Mutations in an antibody Fv designed against an Eggerthellaceae protein

The target was an integration host factor-like helix-two turn-helix domain-containing protein from Eggerthellaceae, possibly a single domain of it.

Target sequence: MIPTLTTEQRRENLEKAKAARQRRAAILKGVADGSYTVPDVLNMAFTDDAVSRMKVFTLIKAAPGYGFARTQQTMRKLHISESRRLRGLGANQRAALVELFGGAR

Starting Fv, with heavy and light chains each numbered sequentially: VH: EVQLVQSGAEVKKPGESLKISCKASGYTSTMYVIGWVRQMPGKGLEWMGIILFFDSRPRYSPSFQGQVTISADKSISTAYLQWSSLKASDTAMYYCARADVTIGVLAYWGQGTLVTVSS VL: DIQMTQSPSSLSASVGDRVTITCQASQDDEYIYNWYQQKPGKAPKLLIYDIKNLLTGVPSRFSGSGSGTDFTLTISSLQPEDIATYYCQQMELGTYWTFGQGTKVEIK

Folding the sequences together gives this model.
Amino acid sequence: MIPTLTTEQRRENLEKAKAARQRRAAILKGVADGSYTVPDVLNMAFTDDAVSRMKVFTLIKAAPGYGFARTQQTMRKLHISESRRLRGLGANQRAALVELFGGAR
Amino acid sequence: EVQLVQSGAEVKKPGESLKISCKASGYTSTMYVIGWVRQMPGKGLEWMGIILFFDSRPRYSPSFQGQVTISADKSISTAYLQWSSLKASDTAMYYCARADVTIGVLAYWGQGTLVTVSS
Amino acid sequence: DIQMTQSPSSLSASVGDRVTITCQASQDDEYIYNWYQQKPGKAPKLLIYDIKNLLTGVPSRFSGSGSGTDFTLTISSLQPEDIATYYCQQMELGTYWTFGQGTKVEIK
């Protein structure tokens, strides 16, 4: 028997999903305008579930100077699947993104 | 180099409150993550939770949710672990650790704060 | 919830021996697996991150391997300074970080 959700539970789930999409969109706007770096967002993913579920492709594409083609090329060079979410990054993939987008200290 | 300096050892009685600290030095960003780890006497390491300094957003291990409060003051680069009412079973060593910016793994550890709770 | 089971819980070996510590996760998912060394009276120290990557400054006698739910830390030639308790750790971004129960390594 499949669990039955009440009308209120369905509404709460929809509101949760909307809030998550809005949160990710706000973060991506910050990436595009330079308020956040790609490494900043990787750190946000530790404590923010909505951010942790963001696609890596979407994050890179939001960075200044990155369109679809450059993002795709970058993903291939880093051996990161286009479906990969931030929570699914290996430590070497994370390190490569930090090096590429973080610059020298 | 990043250093994490924890507050000194504490001797407390059951029912008392306590707030211990972990100060990060040699770091200028507010985007870093600090985790807290408990080690009961003679026992292994237990992750308690983490916090991102930027927005003071904590995330707790289910075993510790509601048992402790993790907080931060980014103006002084300090994370805190606090109890509203200590129990004898809270007697342990408490470590803070920071995720390495590049690899995202807990690489820098404080020296530990020994908390003893006994009547 | 994720559980990490280390074996053995303790071992004794001679200087120069090959030492193997294993860790088994209860679930196979997109997790990061790390190894820590804790010497008596000291804070833990990261040795290996993401299964097989040695942290800079860690001696090459340490290595990590594994896949799925089974992971191994190997010390190819045990040295006296390697007396410590070793912990595996599973990390899932945005939810849980879980340590194994530890393996105490002693010299005969």
């Amino acid at each position: 028997m499949i669990p039955t959700l009440t009308t209120e539970q369905r509404r709460e789930n929809l509101e949760k999903a909307k809030a998550a999409r809005q949160r990710r969109a706000a973060i991506l706007k910050g990436v595009a305008d330079g308020s956040y770096t790609v490494p900043d967002v990787l750190n946000m993913a530790f404590t923010d579930d909505a951010v942790s579920r963001m696609k890596v492709f979407t994050l890179i594409k939001a960075a200044p100077g990155y369109g679809f083609a450059r993002t795709q090329q970058t993903m291939r060079k880093l051996h990161i699947s286009e479906s990969r979410r931030l929570r699914g990054l290996g430590a070497n993939q994370r390190a490569a993104l930090v090096e590429l987008f973080g610059g020298a200290r | 180099e990043v250093q994490l300096v924890q507050s000194g050892a504490e001797v407390k009685k059951p029912g008392e409150s306590l707030k211990i600290s972990c100060k990060a030095s040699g770091y200028t960003s507010t985007m870093y993550v600090i985790g807290w780890v408990r080690q009961m006497p003679g026992k292994g390491l237990e992750w308690m939770g983490i916090i991102l300094f930027f927005d003071s957003r904590p995330r707790y291990s289910p075993s510790f949710q509601g048992q402790v409060t993790i907080s931060a003051d980014k103006s002084i680069s300090t994370a805190y672990l606090q109890w509203s009412s200590l129990k004898a079973s809270d007697t342990a060593m408490y470590y803070c650790a920071r995720a390495d910016v590049t690899i995202g793994v807990l690489a820098y550890w404080g020296q530990g704060t020994l908390v003893t709770v006994s009547s | 919830d994720i559980q990490m089971t280390q074996s053995p819980s303790s071992l004794s070996a001679s200087v120069g021996d090959r030492v193997t510590i294993t860790c088994q996760a209860s679930q196979d998912d997109e997790y990061i697996y790390n190894w820590y060394q804790q010497k008596p009276g000291k804070a833990p120290k990261l040795l290996i991150y993401d299964i097989k990557n040695l942290l800079t400054g860690v001696p090459s006698r340490f290595s990590g391997s594994g896949s799925g739910t089974d992971f191994t830390l190997t010390i190819s030639s045990l040295q006296p300074e390697d007396i410590a308790t070793y912990y595996c750790q599973q990390m899932e971004l945005g939810t849980y970080w879980t340590f194994g129960q530890g393996t105490k390594v002693e010299i005969k």

All structures and binding effects described here were computed, not measured.

Design 1. Here light E30->D was examined, at a CDR-L1 position that lay against target G88. Predicted binding was probably diminished, and the starting Fv was kept. D30 only grazed target R87, perhaps because aspartate carries the same charge on a shorter side chain.

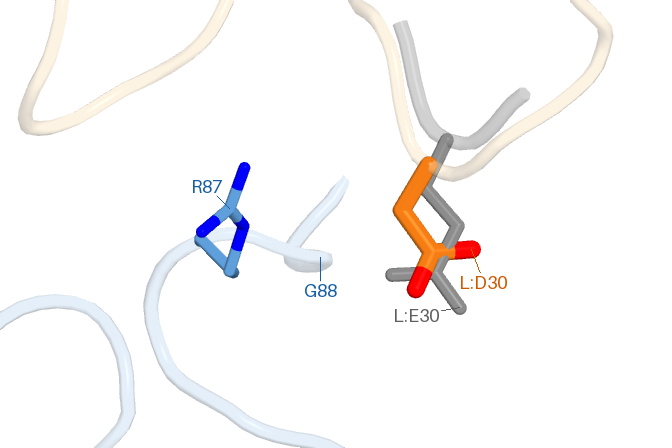
Light E30->D near target R87 and G88, with the old side chain gray, the new one orange and target residues blue. Only one of the repeated predictions is pictured each time, with dashes for its possible hydrogen bonds; a bond that most other predictions lack is treated as absent in the text.

Design 2. Light E92->Y and L93->I were combined in CDR-L3, where E92 formed a salt bridge with target R87 and L93 contacted target F46 and R87. The bottom line was improved predicted binding, and both mutations were carried forward. Y92 rested against target R87 and G88, I93 kept the F46 contact, and light E30 left G88. An aromatic ring can lie along an arginine, which may have outweighed the lost salt bridge, although neither mutation was tested alone.

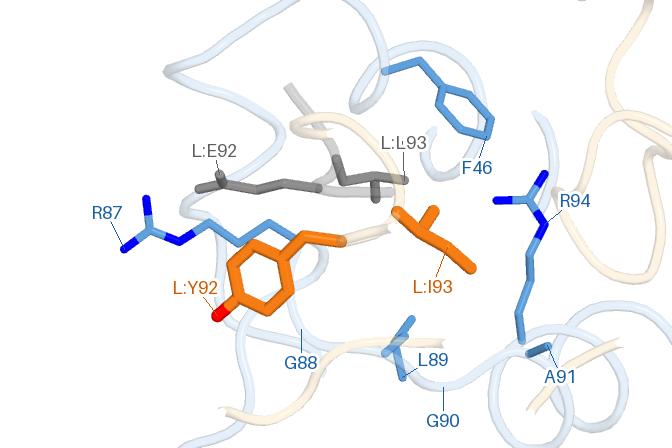
Light E92->Y and L93->I with target F46, R87 and G88.

Design 3. Heavy R57->Y replaced a CDR-H2 arginine that touched target T47, formed a salt bridge with target D48 and sat near the like-charged target R23. The computed verdict was much worse binding than design 2. Y57 made no lasting contact, and neighboring contacts shifted, with heavy I50 leaving target F46. Pairing with D48 apparently mattered more than any repulsion from R23, and the ring may also have fitted poorly.

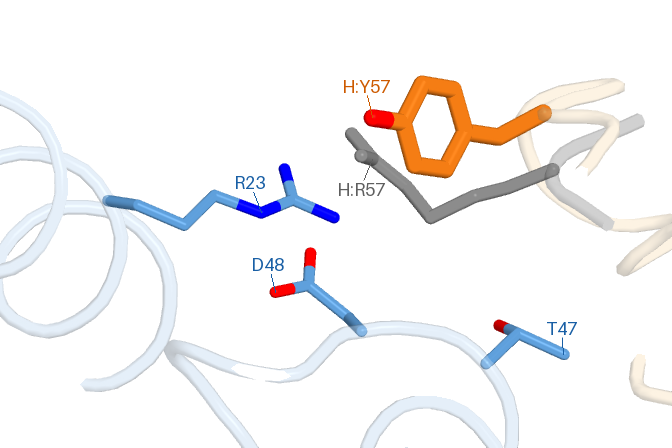
Heavy R57->Y with target R23, T47 and D48.

Design 4. Heavy I50->F and R59->Y were combined in CDR-H2. I50 lay against target F46 and T47, while R59 touched T47 and formed a salt bridge with target D49. For predicted binding, the pair was strongly detrimental. The complex could not be modelled reliably, so crowding near F46 and loss of the charge pair were only possible explanations.

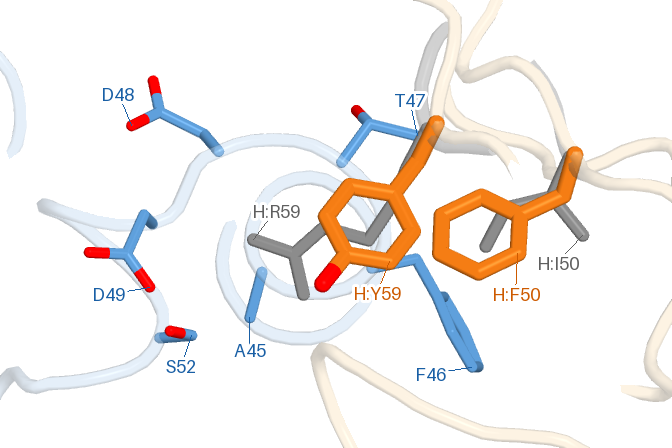
Heavy I50->F and R59->Y laid onto the earlier design's pose, near target F46, T47 and D49.

Design 5. Here heavy L52->F and R57->K were examined together. L52, in CDR-H2, nestled against target N43, M44 and T47, and R57 paired with target D48. Predicted binding was greatly diminished, and no dependable pose emerged. Lysine preserved the charge, so the shape of either new side chain may have been responsible.

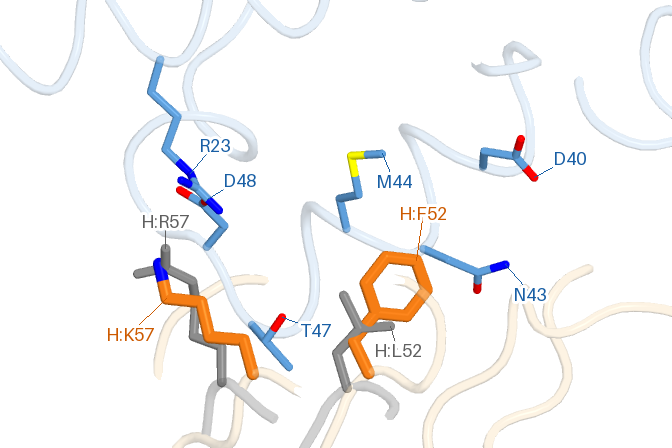
Heavy L52->F and R57->K with target R23, N43, M44, T47 and D48.

Design 6. Heavy V33->N and R57->N replaced the CDR-H1 valine touching target F46 and the arginine paired with target D48. The bottom line was far poorer predicted binding, with the Fv's placement left uncertain. Asparagine offers neither a greasy surface nor a positive charge, so either mutation could have contributed.

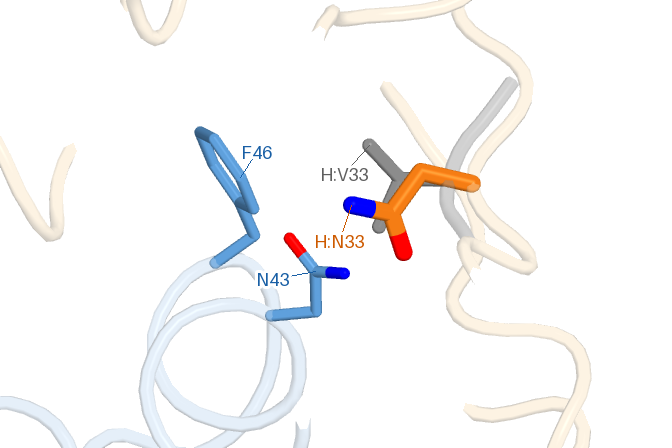
Heavy V33->N laid onto the earlier design's pose, near target N43 and F46.

Design 7. Heavy I50->T put a smaller, polar side chain where isoleucine contacted target F46 and T47. The computed verdict was worse binding than design 2. T50 hydrogen-bonded to T47, but neither it nor heavy V33 stayed against F46. The new bond apparently did not compensate for the lost hydrophobic cover over that ring.

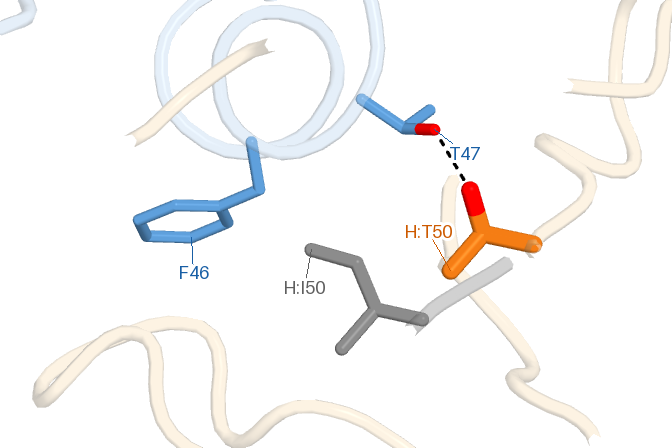
Heavy I50->T with target F46 and T47.

Design 8. Heavy G104->S added a side chain in CDR-H3, where glycine only brushed target F46 and R94. For predicted binding, the mutation was detrimental. S104 contacted F46 and hydrogen-bonded to R94, but heavy R57 lost close contact with target T47 and D48, and heavy L52 with target N43. The added bulk may have shifted the fit at the expense of CDR-H2.

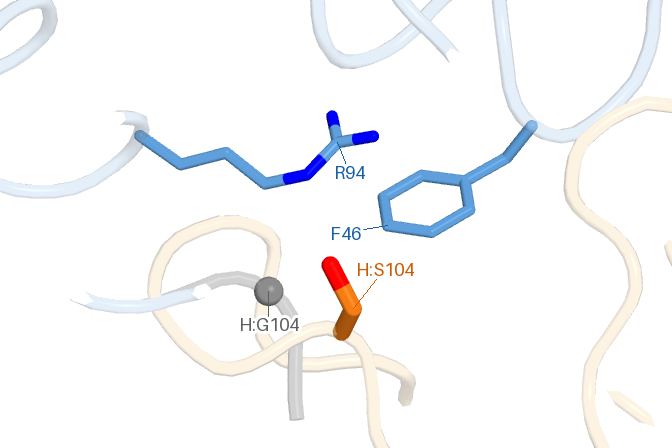
Heavy G104->S with target F46 and R94.

Design 9. Here light Y49->Q was examined, at a framework position resting against target A91. Predicted binding was sharply diminished, and the model gave no trustworthy pose. A flexible, polar glutamine was probably a poor substitute for a flat ring against this small, nonpolar helix residue.

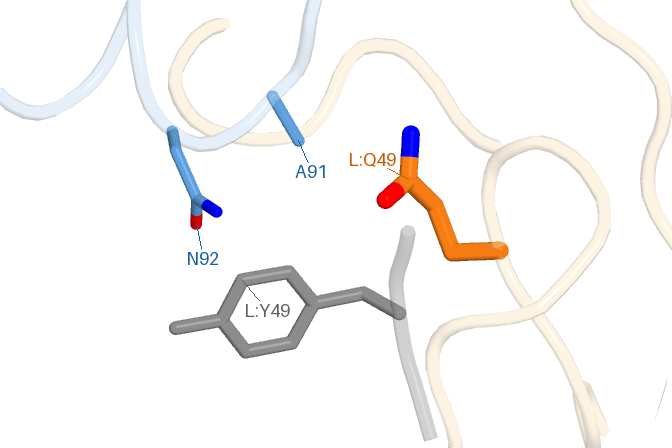
Light Y49->Q with target A91 and N92.

Design 10. Heavy M31->N and F54->G were combined. M31, in CDR-H1, touched target Y36, D40 and M44 and made a backbone hydrogen bond to target N43; F54, in CDR-H2, touched Y36. The bottom line was essentially unchanged predicted binding, and design 2 remained the best design so far. N31 kept only the backbone bond, and G54 had no stable partner. The lost contacts may have been dispensable, or offset by new light-chain contacts with target R87, G88 and G90.

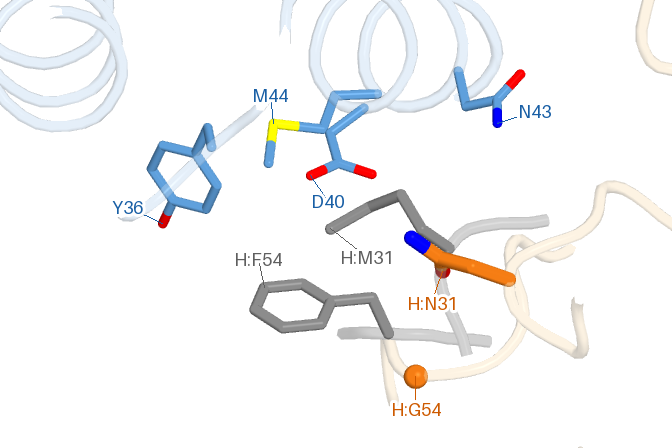
Heavy M31->N and F54->G with target Y36, D40, N43 and M44.

Design 11. Heavy V33->R replaced the valine lying against target F46. The computed verdict was much worse binding, and no reliable complex was obtained. A long, charged side chain probably could not be accommodated beside the ring. Together with design 6, this suggested a preference for a compact, nonpolar residue.

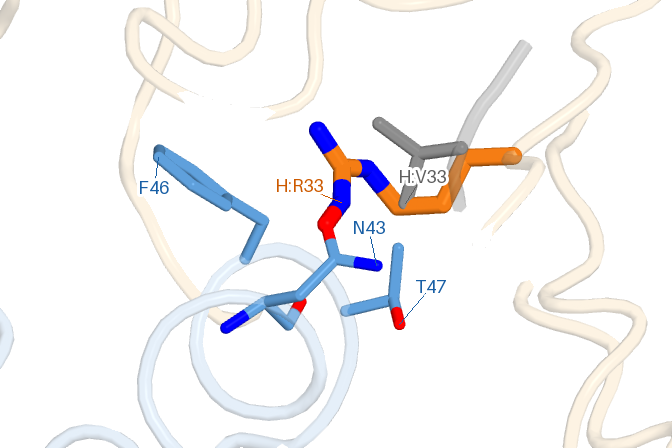
Heavy V33->R with target N43, F46 and T47.

Design 12. Heavy P58->T changed a CDR-H2 proline that only skimmed target T47. For predicted binding, the mutation was beneficial, and it was added to the best design so far. T58 touched T47 just as lightly, while heavy R57 and R59 lost close contact with that residue. The contacts did not explain the gain, although removing proline may have relaxed the local backbone.

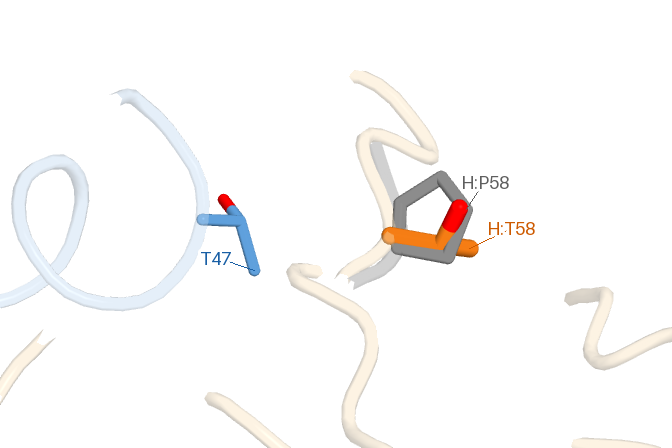
Heavy P58->T with target T47.

Design 13. Here heavy L52->I and T102->D were examined together. L52 contacted target N43, M44 and T47, while T102, in CDR-H3, lay against target A95 and shared a backbone-to-backbone hydrogen bond with it. Predicted binding was greatly diminished relative to design 12, and the pose was unresolved. Altered branching at position 52 or a charge beside the nonpolar A95 could have been responsible.

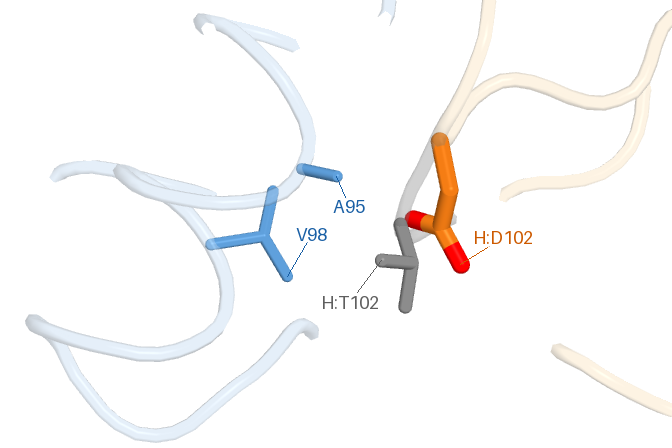
Heavy T102->D with target A95 and V98.

Design 14. Heavy R57->G removed the side chain that paired with target D48 near target R23. The bottom line was poorer predicted binding than design 12. G57 made only a glancing contact with target T47. The result again pointed to the value of the salt bridge, while the larger penalty for tyrosine suggested an additional cost from its shape.

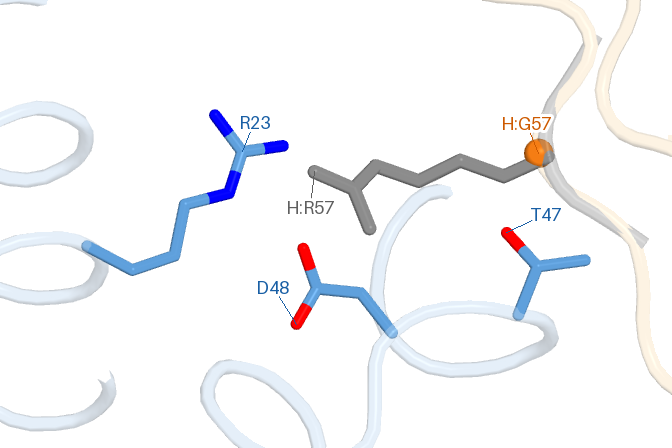
Heavy R57->G with target R23, T47 and D48.

Design 15. Heavy R59->Y was tested alone, replacing an arginine that now hydrogen-bonded to the backbone of target F46 and paired with target D49. The computed verdict was much worse binding, without a credible pose. Tyrosine probably could not reproduce these polar interactions. This mutation might therefore have sufficed for the decline in design 4, leaving the effect of heavy I50->F unknown.

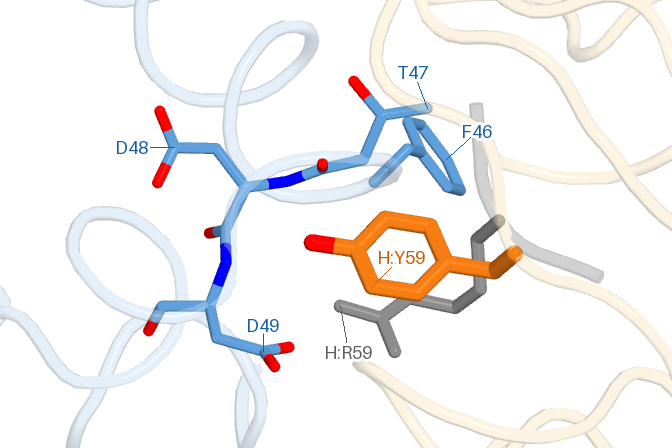
Heavy R59->Y laid onto the earlier design's pose, near target F46, T47, D48 and D49.

Design 16. Heavy T102->L enlarged the residue that touched target A95 and bonded to its backbone. For predicted binding, the mutation was detrimental. L102 reached target V98 but lost both interactions with A95, and heavy A99 left target F46. The larger side chain may have held the loop too far from the helix for the backbone bond.

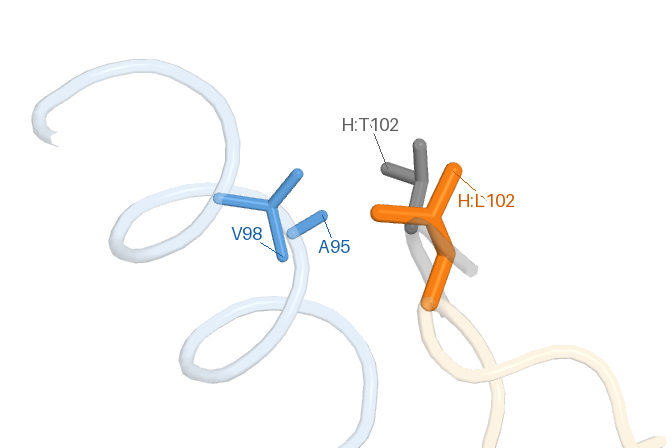
Heavy T102->L with target A95 and V98.

Design 17. Here heavy V101->A was examined, at a CDR-H3 position whose backbone hydrogen-bonded to target R94. Predicted binding was enhanced over design 12, and the mutation was kept. A101 preserved the bond, while heavy A99 lost contact with target F46. No new contact accounted for the gain, but a smaller side chain may have let the loop settle more easily.

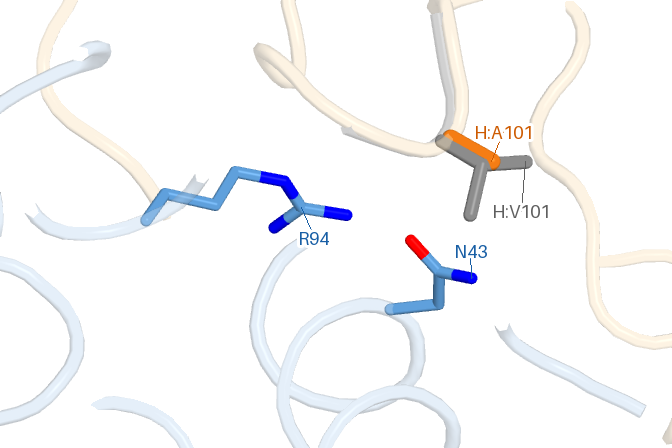
Heavy V101->A with target N43 and R94.

Design 17 was the best overall, carrying light E92->Y and L93->I and heavy P58->T and V101->A. It had a confidently modelled interface and was predicted to bind far better than the starting Fv.

Final sequence: VH: EVQLVQSGAEVKKPGESLKISCKASGYTSTMYVIGWVRQMPGKGLEWMGIILFFDSRTRYSPSFQGQVTISADKSISTAYLQWSSLKASDTAMYYCARADATIGVLAYWGQGTLVTVSS VL: DIQMTQSPSSLSASVGDRVTITCQASQDDEYIYNWYQQKPGKAPKLLIYDIKNLLTGVPSRFSGSGSGTDFTLTISSLQPEDIATYYCQQMYIGTYWTFGQGTKVEIK

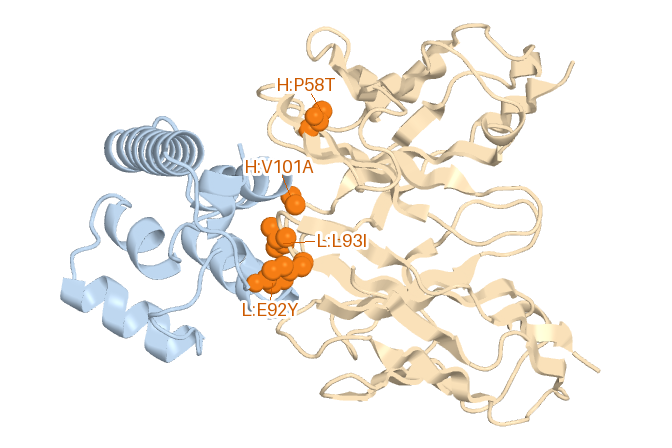
The final complex, with the target pale blue, the binder pale orange and side chains that differ from the start as orange spheres.

The predictions favored hydrophobic cover for target F46, supplied by heavy V33 and I50 and light I93 and W97, with heavy L52 against target N43 and M44. Beside target D48 and D49, they favored arginine at heavy 57 and 59, although in the final model R59 retained only its bond to the F46 backbone. They also favored light Y49 against target A91 and, in combination with light I93, light Y92 against target R87. CDR-H3 fared best with small residues, heavy A101, T102 and G104, with backbone bonds to target R94 and A95. Heavy T58 was preferred to proline, while heavy M31 and F54 tolerated joint replacement. The changes to avoid, by these predictions, were polar or charged replacements around target F46, loss of either arginine or of the light Y49 ring, and added bulk at heavy 102 or 104.